Side-chain replacements in a minibinder against an SLH domain-containing protein

The target was an SLH domain-containing protein from Eubacteriales.

Target sequence, possibly a single domain: MLYEKTTDKTPAPVSPNPFTDTTNPRILKAFALGITQGTSATTFTPNKLINRQECATMLFRTIKAIAPSADYSIAGVPDFPDQKDIDSWAAESTKYMSKLGIIKGDDKGYFMPKATTTGQEASGYGTATREAALLMSVRTYDAI

Starting binder: NLIIKKYIWMVVEVMFGNMSKKELRELRRKIKSINPKTFTPEPFTEEEKELMIELIEELLKKA

Computed backbone of the complex, before any changes:
């Protein structure tokens, strides 16, 4: 009887550590998987709240790491009313997370990816609150 | 399923692992007070609320 070996290894933390502001091995493992990229080449900024398009992208990369052979097509997903505010690097992830119902936007379909004005930033527009990030994490667990 | 849990926990640790016990207890209290059906911009379910609280409780064990 042929026994199939499965390697269920989390990757090693990235080495050498590129960040000056964290030594957390879980962050360095997430970086090695491509789930997070930090805030610059040498900073992660571990206490910064991320915006909604960043949250969507981190979760999308996580799904791809877990289930690399799944269908990630976003064909037929319409642009959001605020598509122009979504950076090109987040366009795929935001549509995919919406397709799965993980991030649904507001009742008018707006994604709200980030603040684009000083006034919006002051009001918290586009910020993934801790409540919203927990919700997205729970939904990701259920969706896959 | 265990692989999914492992990777979601990695993301949760990235997002929340630097919160103090005080901050995590405040977040838990805030989540418990939310009516999920009316939460803006994105309503959610009582089941999702329970899972969110479970995640916070696991983070409290590690803080």
């Amino acid at each position: 009887m042929l026994y199939e070996k499965t390697t269920d290894k989390t990757p090693a933390p990235v080495s050498p550590n590129p960040f000056t502001d964290t030594t957390n091995p879980r962050i360095l493992k997430a970086f090695a998987l491509g789930i997070t990229q930090g805030t610059s080449a040498t900073t992660f900024t571990p206490n910064k709240l991320i915006n909604r398009q960043e949250c969507a992208t981190m979760l999308f990369r996580t799904i791809k790491a877990i289930a690399p052979s799944a269908d990630y097509s976003i064909a037929g997903v319409p642009d959001f009313p605020d598509q122009k505010d979504i950076d090109s690097w987040a366009a795929e992830s935001t549509k995919y997370m919406s397709k799965l119902g993980i991030i649904k936007g507001d009742d008018k379909g707006y994604f709200m990816p980030k603040a684009t004005t000083t006034g919006q930033e002051a009001s918290g527009y586009g910020t993934a609150t801790r409540e919203a990030a927990l919700l997205m994490s729970v939904r990701t667990y259920d969706a896959i | 399923n265990l692989i999914i849990k492992k990777y979601i926990w990695m993301v949760v640790e990235v997002m929340f692992g630097n919160m103090s016990k005080k901050e995590l207890r405040e977040l838990r209290r805030k989540i418990k007070s939310i009516n999920p059906k009316t939460f803006t911009p994105e309503p959610f379910t009582e089941e999702e609320k329970e899972l969110m609280i479970e995640l916070i409780e696991e983070l409290l064990k590690k803080a």

All structures and effects on binding were predicted by computation, and none was measured.

1. The first variant changed the starting binder's asparagine 1 to isoleucine, glutamate 13 to aspartate, leucine 27 to lysine and leucine 51 to tyrosine. Asn1 had no steady partner, Glu13 formed a salt bridge with target Arg26, Leu27 touched target Arg130, Glu131 and Leu134, and Leu51 touched target Val138. In simulations, the variant was predicted to bind less favorably than the starting binder, which remained the template for further replacements. It could not be placed reliably, so the cause was unclear.

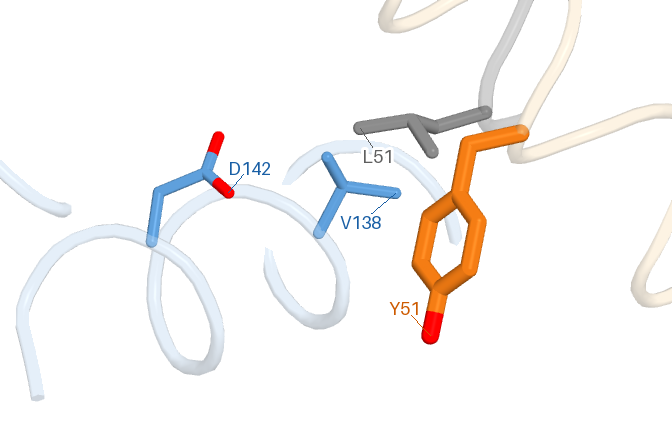
Leucine 51 to tyrosine beside target Val138 and Asp142, with the old side chain gray, the new one orange and target residues blue. Each close-up shows one of several predicted models, with close polar atoms joined by dashes; only those that persist from model to model count as bonds in the text.

2. This variant changed isoleucine 8 to tryptophan, valine 14 to alanine, isoleucine 31 to leucine and isoleucine 56 to tryptophan. On the target, Ile8 met Thr140 and Tyr141, Val14 met Ile27, Phe44 and Met58, Ile31 met Glu131, and Ile56 met Leu134. The variant was predicted to bind less tightly than the template. No dependable pose emerged, though crowding by the tryptophans or a gap left by alanine may have contributed.

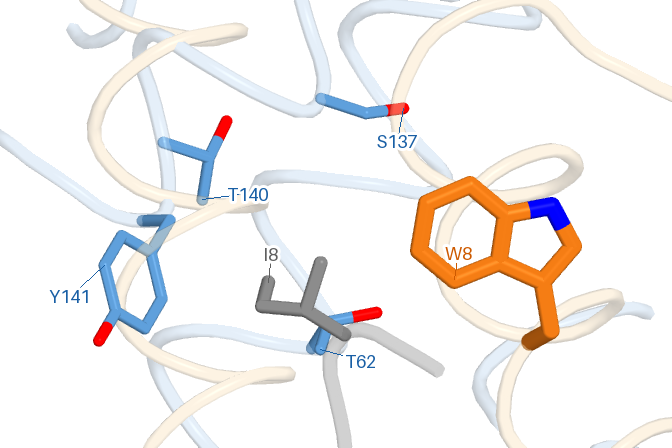
Isoleucine 8 to tryptophan, laid onto the template's pose, near target Thr62, Ser137, Thr140 and Tyr141.

3. The replacements were valine 11 to isoleucine, glutamate 13 to lysine, proline 43 to phenylalanine and glutamate 48 to aspartate. Val11 lay against target Met58 and Thr62, and Glu13 paired with target Arg26. Both the Pro43 backbone and the Glu48 side chain held target Arg139. The computed hold was looser than the template's. The pose was uncertain, but lysine might have repelled Arg26, and the shorter aspartate might have missed Arg139.

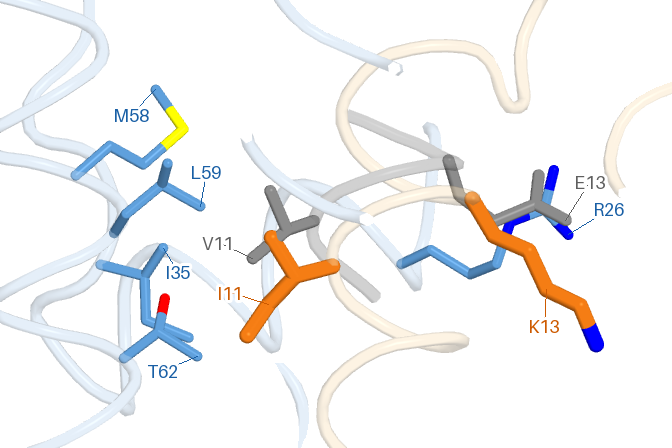
Valine 11 to isoleucine and glutamate 13 to lysine, with target Arg26, Met58, Leu59 and Thr62.

4. Glycine 17 to proline altered the loop after the binder's first helix, at a residue with no steady target contact. The complex was predicted to be far more stable, and this variant became the template. Pro17 rested on target Pro46, and the Asn1 backbone gained a hydrogen bond to target Tyr141. Proline restricts the backbone, so it probably steadied the loop while adding nonpolar contact.

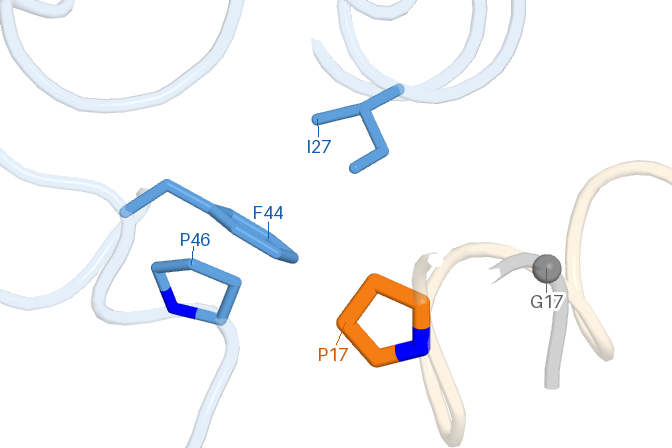
Glycine 17 to proline, with target Ile27, Phe44 and Pro46.

5. This variant changed isoleucine 3 to phenylalanine, proline 17 to glycine, asparagine 18 to glycine and lysine 30 to arginine. On the target, Ile3 grazed Asp8, Pro17 met Pro46, Asn18 brushed Asn24 and Pro46, and Lys30 paired with Glu131. The prediction was a far worse binder than the template. Phe3 reached target Ile66 and Arg30 kept the salt bridge, but Gly17 had no lasting contact. Given variant 4, removing the proline likely explained much of the loss.

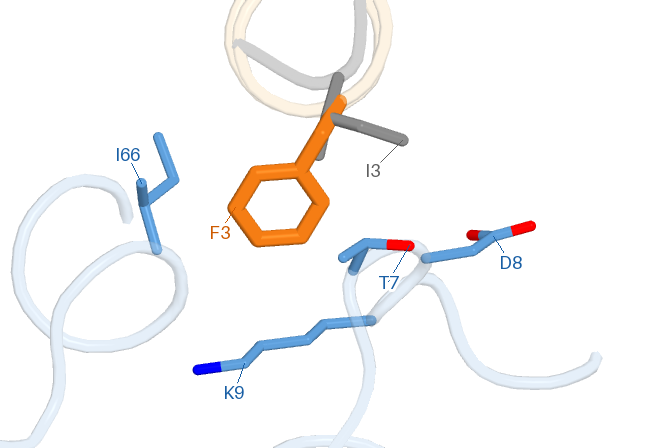
Isoleucine 3 to phenylalanine, with target Thr7, Asp8, Lys9 and Ile66.

6. Next came lysine 6 to glycine, tyrosine 7 to phenylalanine, lysine 30 to tyrosine and phenylalanine 44 to tyrosine. Lys6 skimmed target Asp8, and Tyr7 lay among target Thr10, Leu33, Thr62, Ala65 and Ile66. Lys30 paired with target Glu131, and binder Phe44 touched target Leu135. The variant was predicted to bind far less favorably than the template. Phe7 lost Ala65, Gly6 had no steady partner, and both new tyrosines hydrogen-bonded to Glu131. Glycine may have weakened the first helix, but no replacement was tested alone.

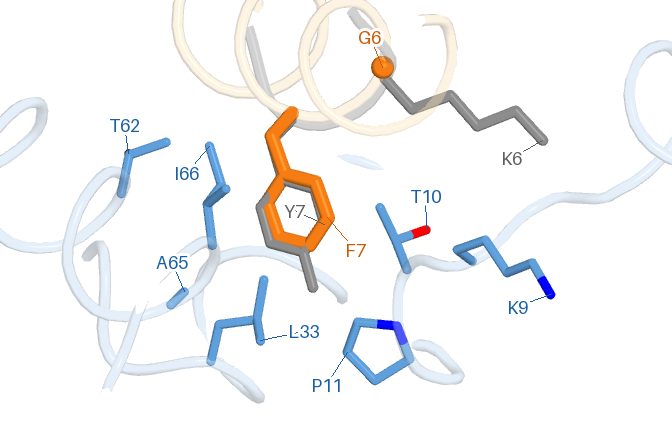
Tyrosine 7 to phenylalanine and lysine 6 to glycine, with target Thr10, Leu33, Thr62, Ala65 and Ile66.

7. Leucine 51 to lysine changed a third-helix residue that touched target Val138. The variant was predicted to bind about as tightly as the template, which was retained. Lys51 kept that contact and formed a salt bridge with target Asp142, while binder Lys30 lost its bridge to target Glu131. The gain and loss may have cancelled.

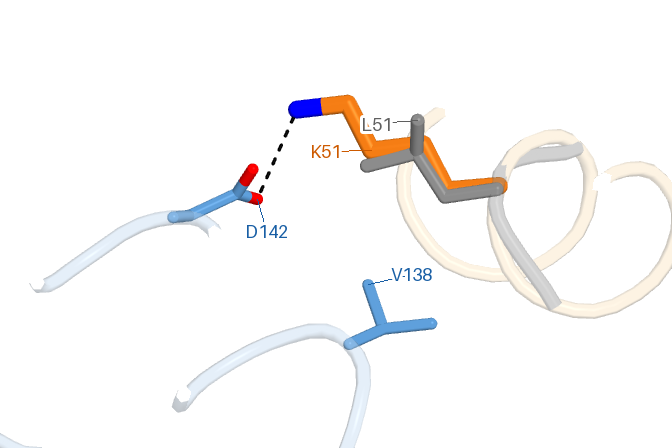
Leucine 51 to lysine, with target Val138 and Asp142.

8. The replacements were isoleucine 4 to valine, lysine 6 to serine, glutamate 13 to tyrosine and leucine 51 to glutamine. On the target, Ile4 touched Ile66, Tyr141 and Ile144, Lys6 grazed Asp8, Glu13 bonded to Asn24 and Arg26, and Leu51 met Val138. The computed hold was tighter, and this variant became the template. Ser6 hydrogen-bonded to the backbone of target Thr7 and Lys9, and binder Leu2 settled against both. Val4 kept the old partners, Tyr13 lay on Arg26 without a salt bridge, and Gln51 added a hydrogen bond to target Asp142. The new hydrogen bonds plausibly helped, although the credit could not be divided.

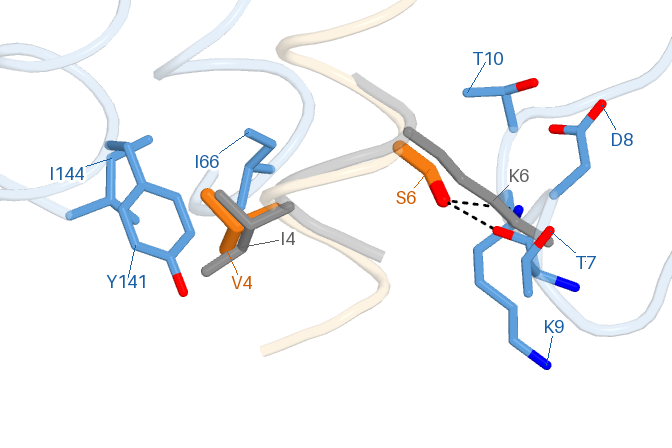
Isoleucine 4 to valine and lysine 6 to serine, with target Thr7, Lys9, Ile66, Tyr141 and Ile144.

9. Phenylalanine 39 to tyrosine added a hydroxyl to a loop residue lying on target Glu131 and Ala132. The modelled complex was about as stable as before, and the template stayed. Tyr39 hydrogen-bonded to target Thr129 and Glu131 but left Ala132. The new bonds perhaps only repaid the cost of taking polar groups out of water.

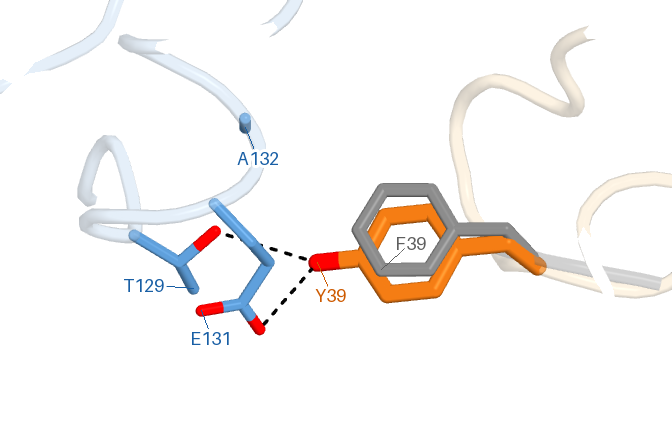
Phenylalanine 39 to tyrosine, with target Thr129, Glu131 and Ala132.

10. Phenylalanine 16 to leucine changed a loop residue seated against target Ile50, Arg130 and Ala133. The prediction was a far worse binder than the template. Leu16 kept Arg130 and Ala133 but exchanged Ile50 for target Leu134, and binder Asn1 and Leu2 lost contacts. The site probably needed the ring's reach and flat surface, beyond simple hydrophobicity.

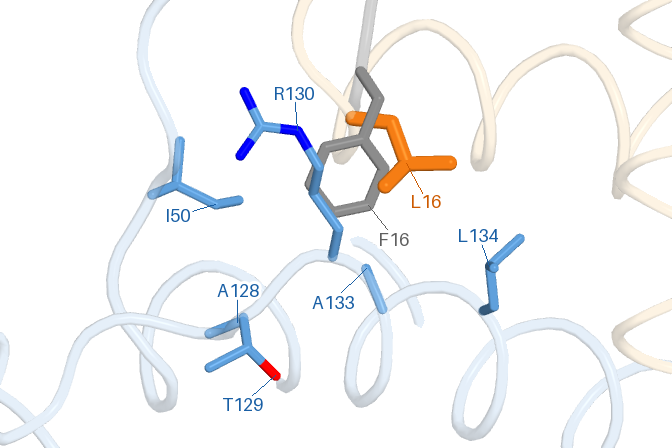
Phenylalanine 16 to leucine, with target Ile50, Arg130, Ala133 and Leu134.

11. This variant combined leucine 2 to methionine, serine 6 to asparagine, methionine 15 to alanine and phenylalanine 16 to leucine. Leu2 and Ser6 engaged target Thr7 and Lys9, Met15 touched target Ile50, Cys55 and Ala133, and Phe16 shared Ile50 and Ala133. In simulations, it was predicted to bind far less favorably than the template. Met2 shifted to target Lys5, Asn6 lacked serine's hydrogen bonds, and Ala15 made only faint contact. Leu16 again missed Ile50 and, judging from variant 10, could have accounted for the loss alone.

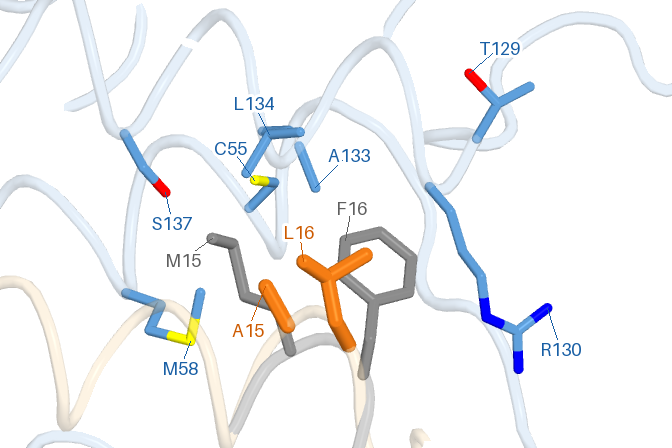
Phenylalanine 16 to leucine and methionine 15 to alanine, with target Cys55, Met58, Arg130 and Ala133.

12. Glutamate 42 to aspartate shortened a loop residue that formed salt bridges with target Arg52 and Arg139 and hydrogen bonds with the backbone of target Lys104 and Gly105. The variant was predicted to bind about as tightly as the template and was not carried forward. Asp42 held only Lys104, keeping that backbone bond. The salt bridges apparently contributed less than the structure suggested.

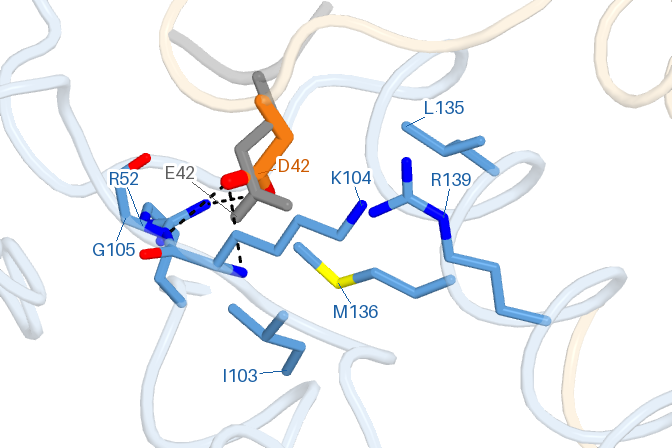
Glutamate 42 to aspartate, with target Arg52, Lys104, Gly105 and Arg139.

13. Serine 6 to glutamine lengthened the side chain bonded to the backbone of target Thr7 and Lys9. The computed hold was essentially neither tighter nor looser, so the template stayed. Gln6 kept the Lys9 bond and touched target Asp8, while binder Leu2 lost its contacts. Those contacts and the Thr7 bond therefore seemed dispensable.

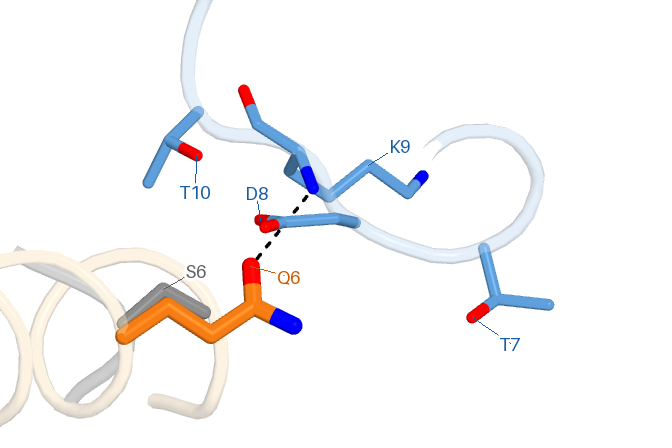
Serine 6 to glutamine, with target Thr7, Asp8, Lys9 and Thr10.

14. Glutamate 42 to lysine reversed the charge of the residue bridging target Arg52 and Arg139. The complex was expected to be less stable than the template's. Lys42 lay along target Lys104 through Asp107 without salt bridges, and binder Pro43 lost its backbone bond to Arg139. Since aspartate had shed the bridges without evident cost, the likelier cause was a positive charge near the arginines disturbing the loop.

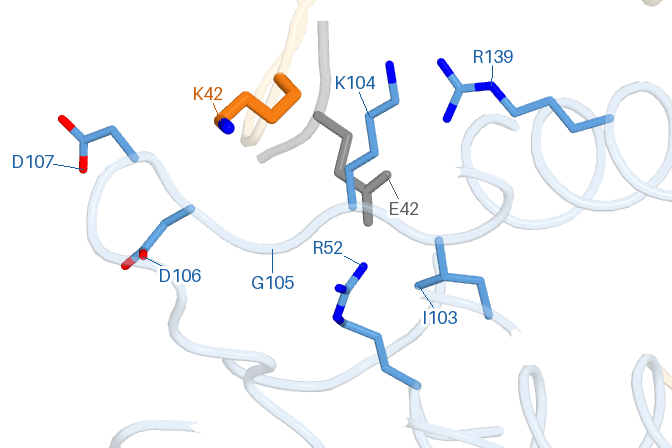
Glutamate 42 to lysine, with target Arg52, Lys104, Asp106, Asp107 and Arg139.

15. The replacements were valine 12 to tyrosine, phenylalanine 16 to alanine, isoleucine 31 to valine and proline 43 to alanine. On the target, Val12 touched Leu134, Phe16 met Ile50, Arg130 and Ala133, Ile31 touched Glu131, and Pro43 bonded to Arg139. The prediction was a far worse binder than the template. There was no trustworthy pose to inspect, but variant 10 made the missing Phe16 ring a reasonable suspect.

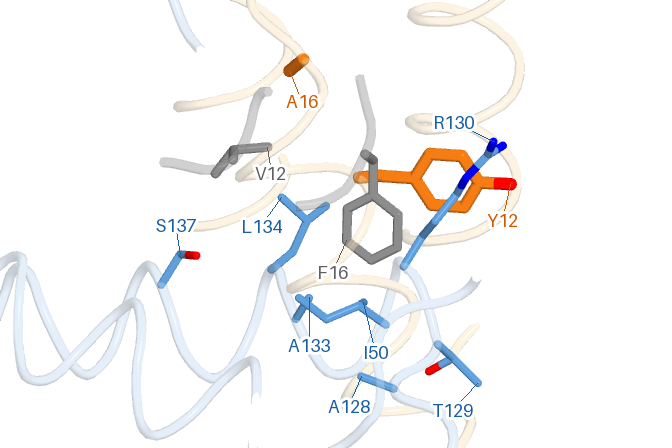
Phenylalanine 16 to alanine and valine 12 to tyrosine, laid onto the template's pose, near target Ile50, Arg130, Ala133 and Leu134.

16. Tyrosine 7 to valine changed the first-helix residue spanning target Thr10, Leu33, Thr62, Ala65 and Ile66. In simulations, the variant was predicted to bind far less favorably than the template. Val7 reached only Leu33 and Ile66, and binder Ser6 lost its bond to target Lys9. Valine was probably too small to cover this patch, and its branching also tends to suit helices poorly.

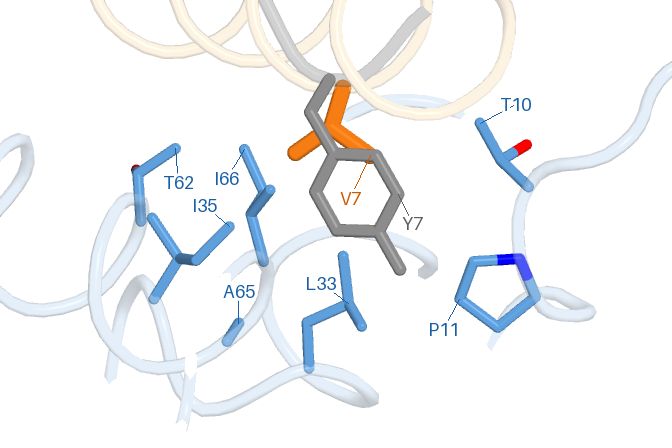
Tyrosine 7 to valine, with target Thr10, Leu33, Thr62, Ala65 and Ile66.

The best design was variant 8, predicted to bind far better than the starting binder, with a confidently modelled interface. It carried isoleucine 4 to valine, lysine 6 to serine, glutamate 13 to tyrosine, glycine 17 to proline and leucine 51 to glutamine.

Final binder: NLIVKSYIWMVVYVMFPNMSKKELRELRRKIKSINPKTFTPEPFTEEEKEQMIELIEELLKKA

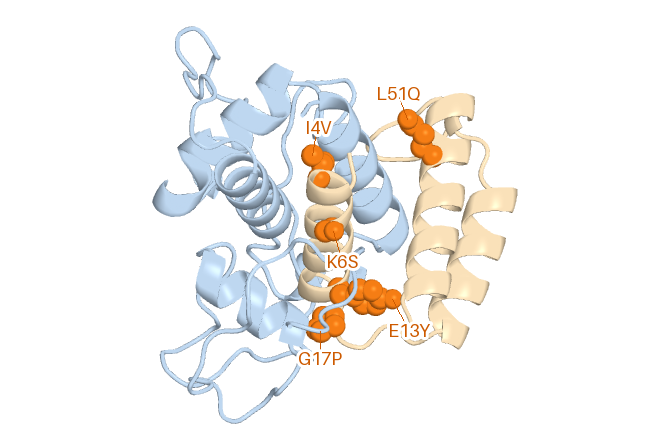
The final complex, with the target pale blue, the binder pale orange and side chains that differ from the start as orange spheres.

The predictions favored a largely nonpolar interface along the binder's first helix and the following loop. Single replacements supported tyrosine at position 7 against target Leu33, Thr62 and Ile66, phenylalanine at 16 against target Ile50, Arg130 and Ala133, and proline at 17 against target Pro46. Binder Ile8, Val11, Val14 and Met15 completed this face, although none was tested alone.

Polar positions were more forgiving. Binder position 6 accepted serine or glutamine, 42 accepted either acid, and 51 accepted leucine, lysine or glutamine. Extra polar bonds at 39 or 51 brought no clear predicted gain by themselves. The predictions argued against smaller aliphatic side chains at 7 or 16, glycine at 17 and a positive charge at 42.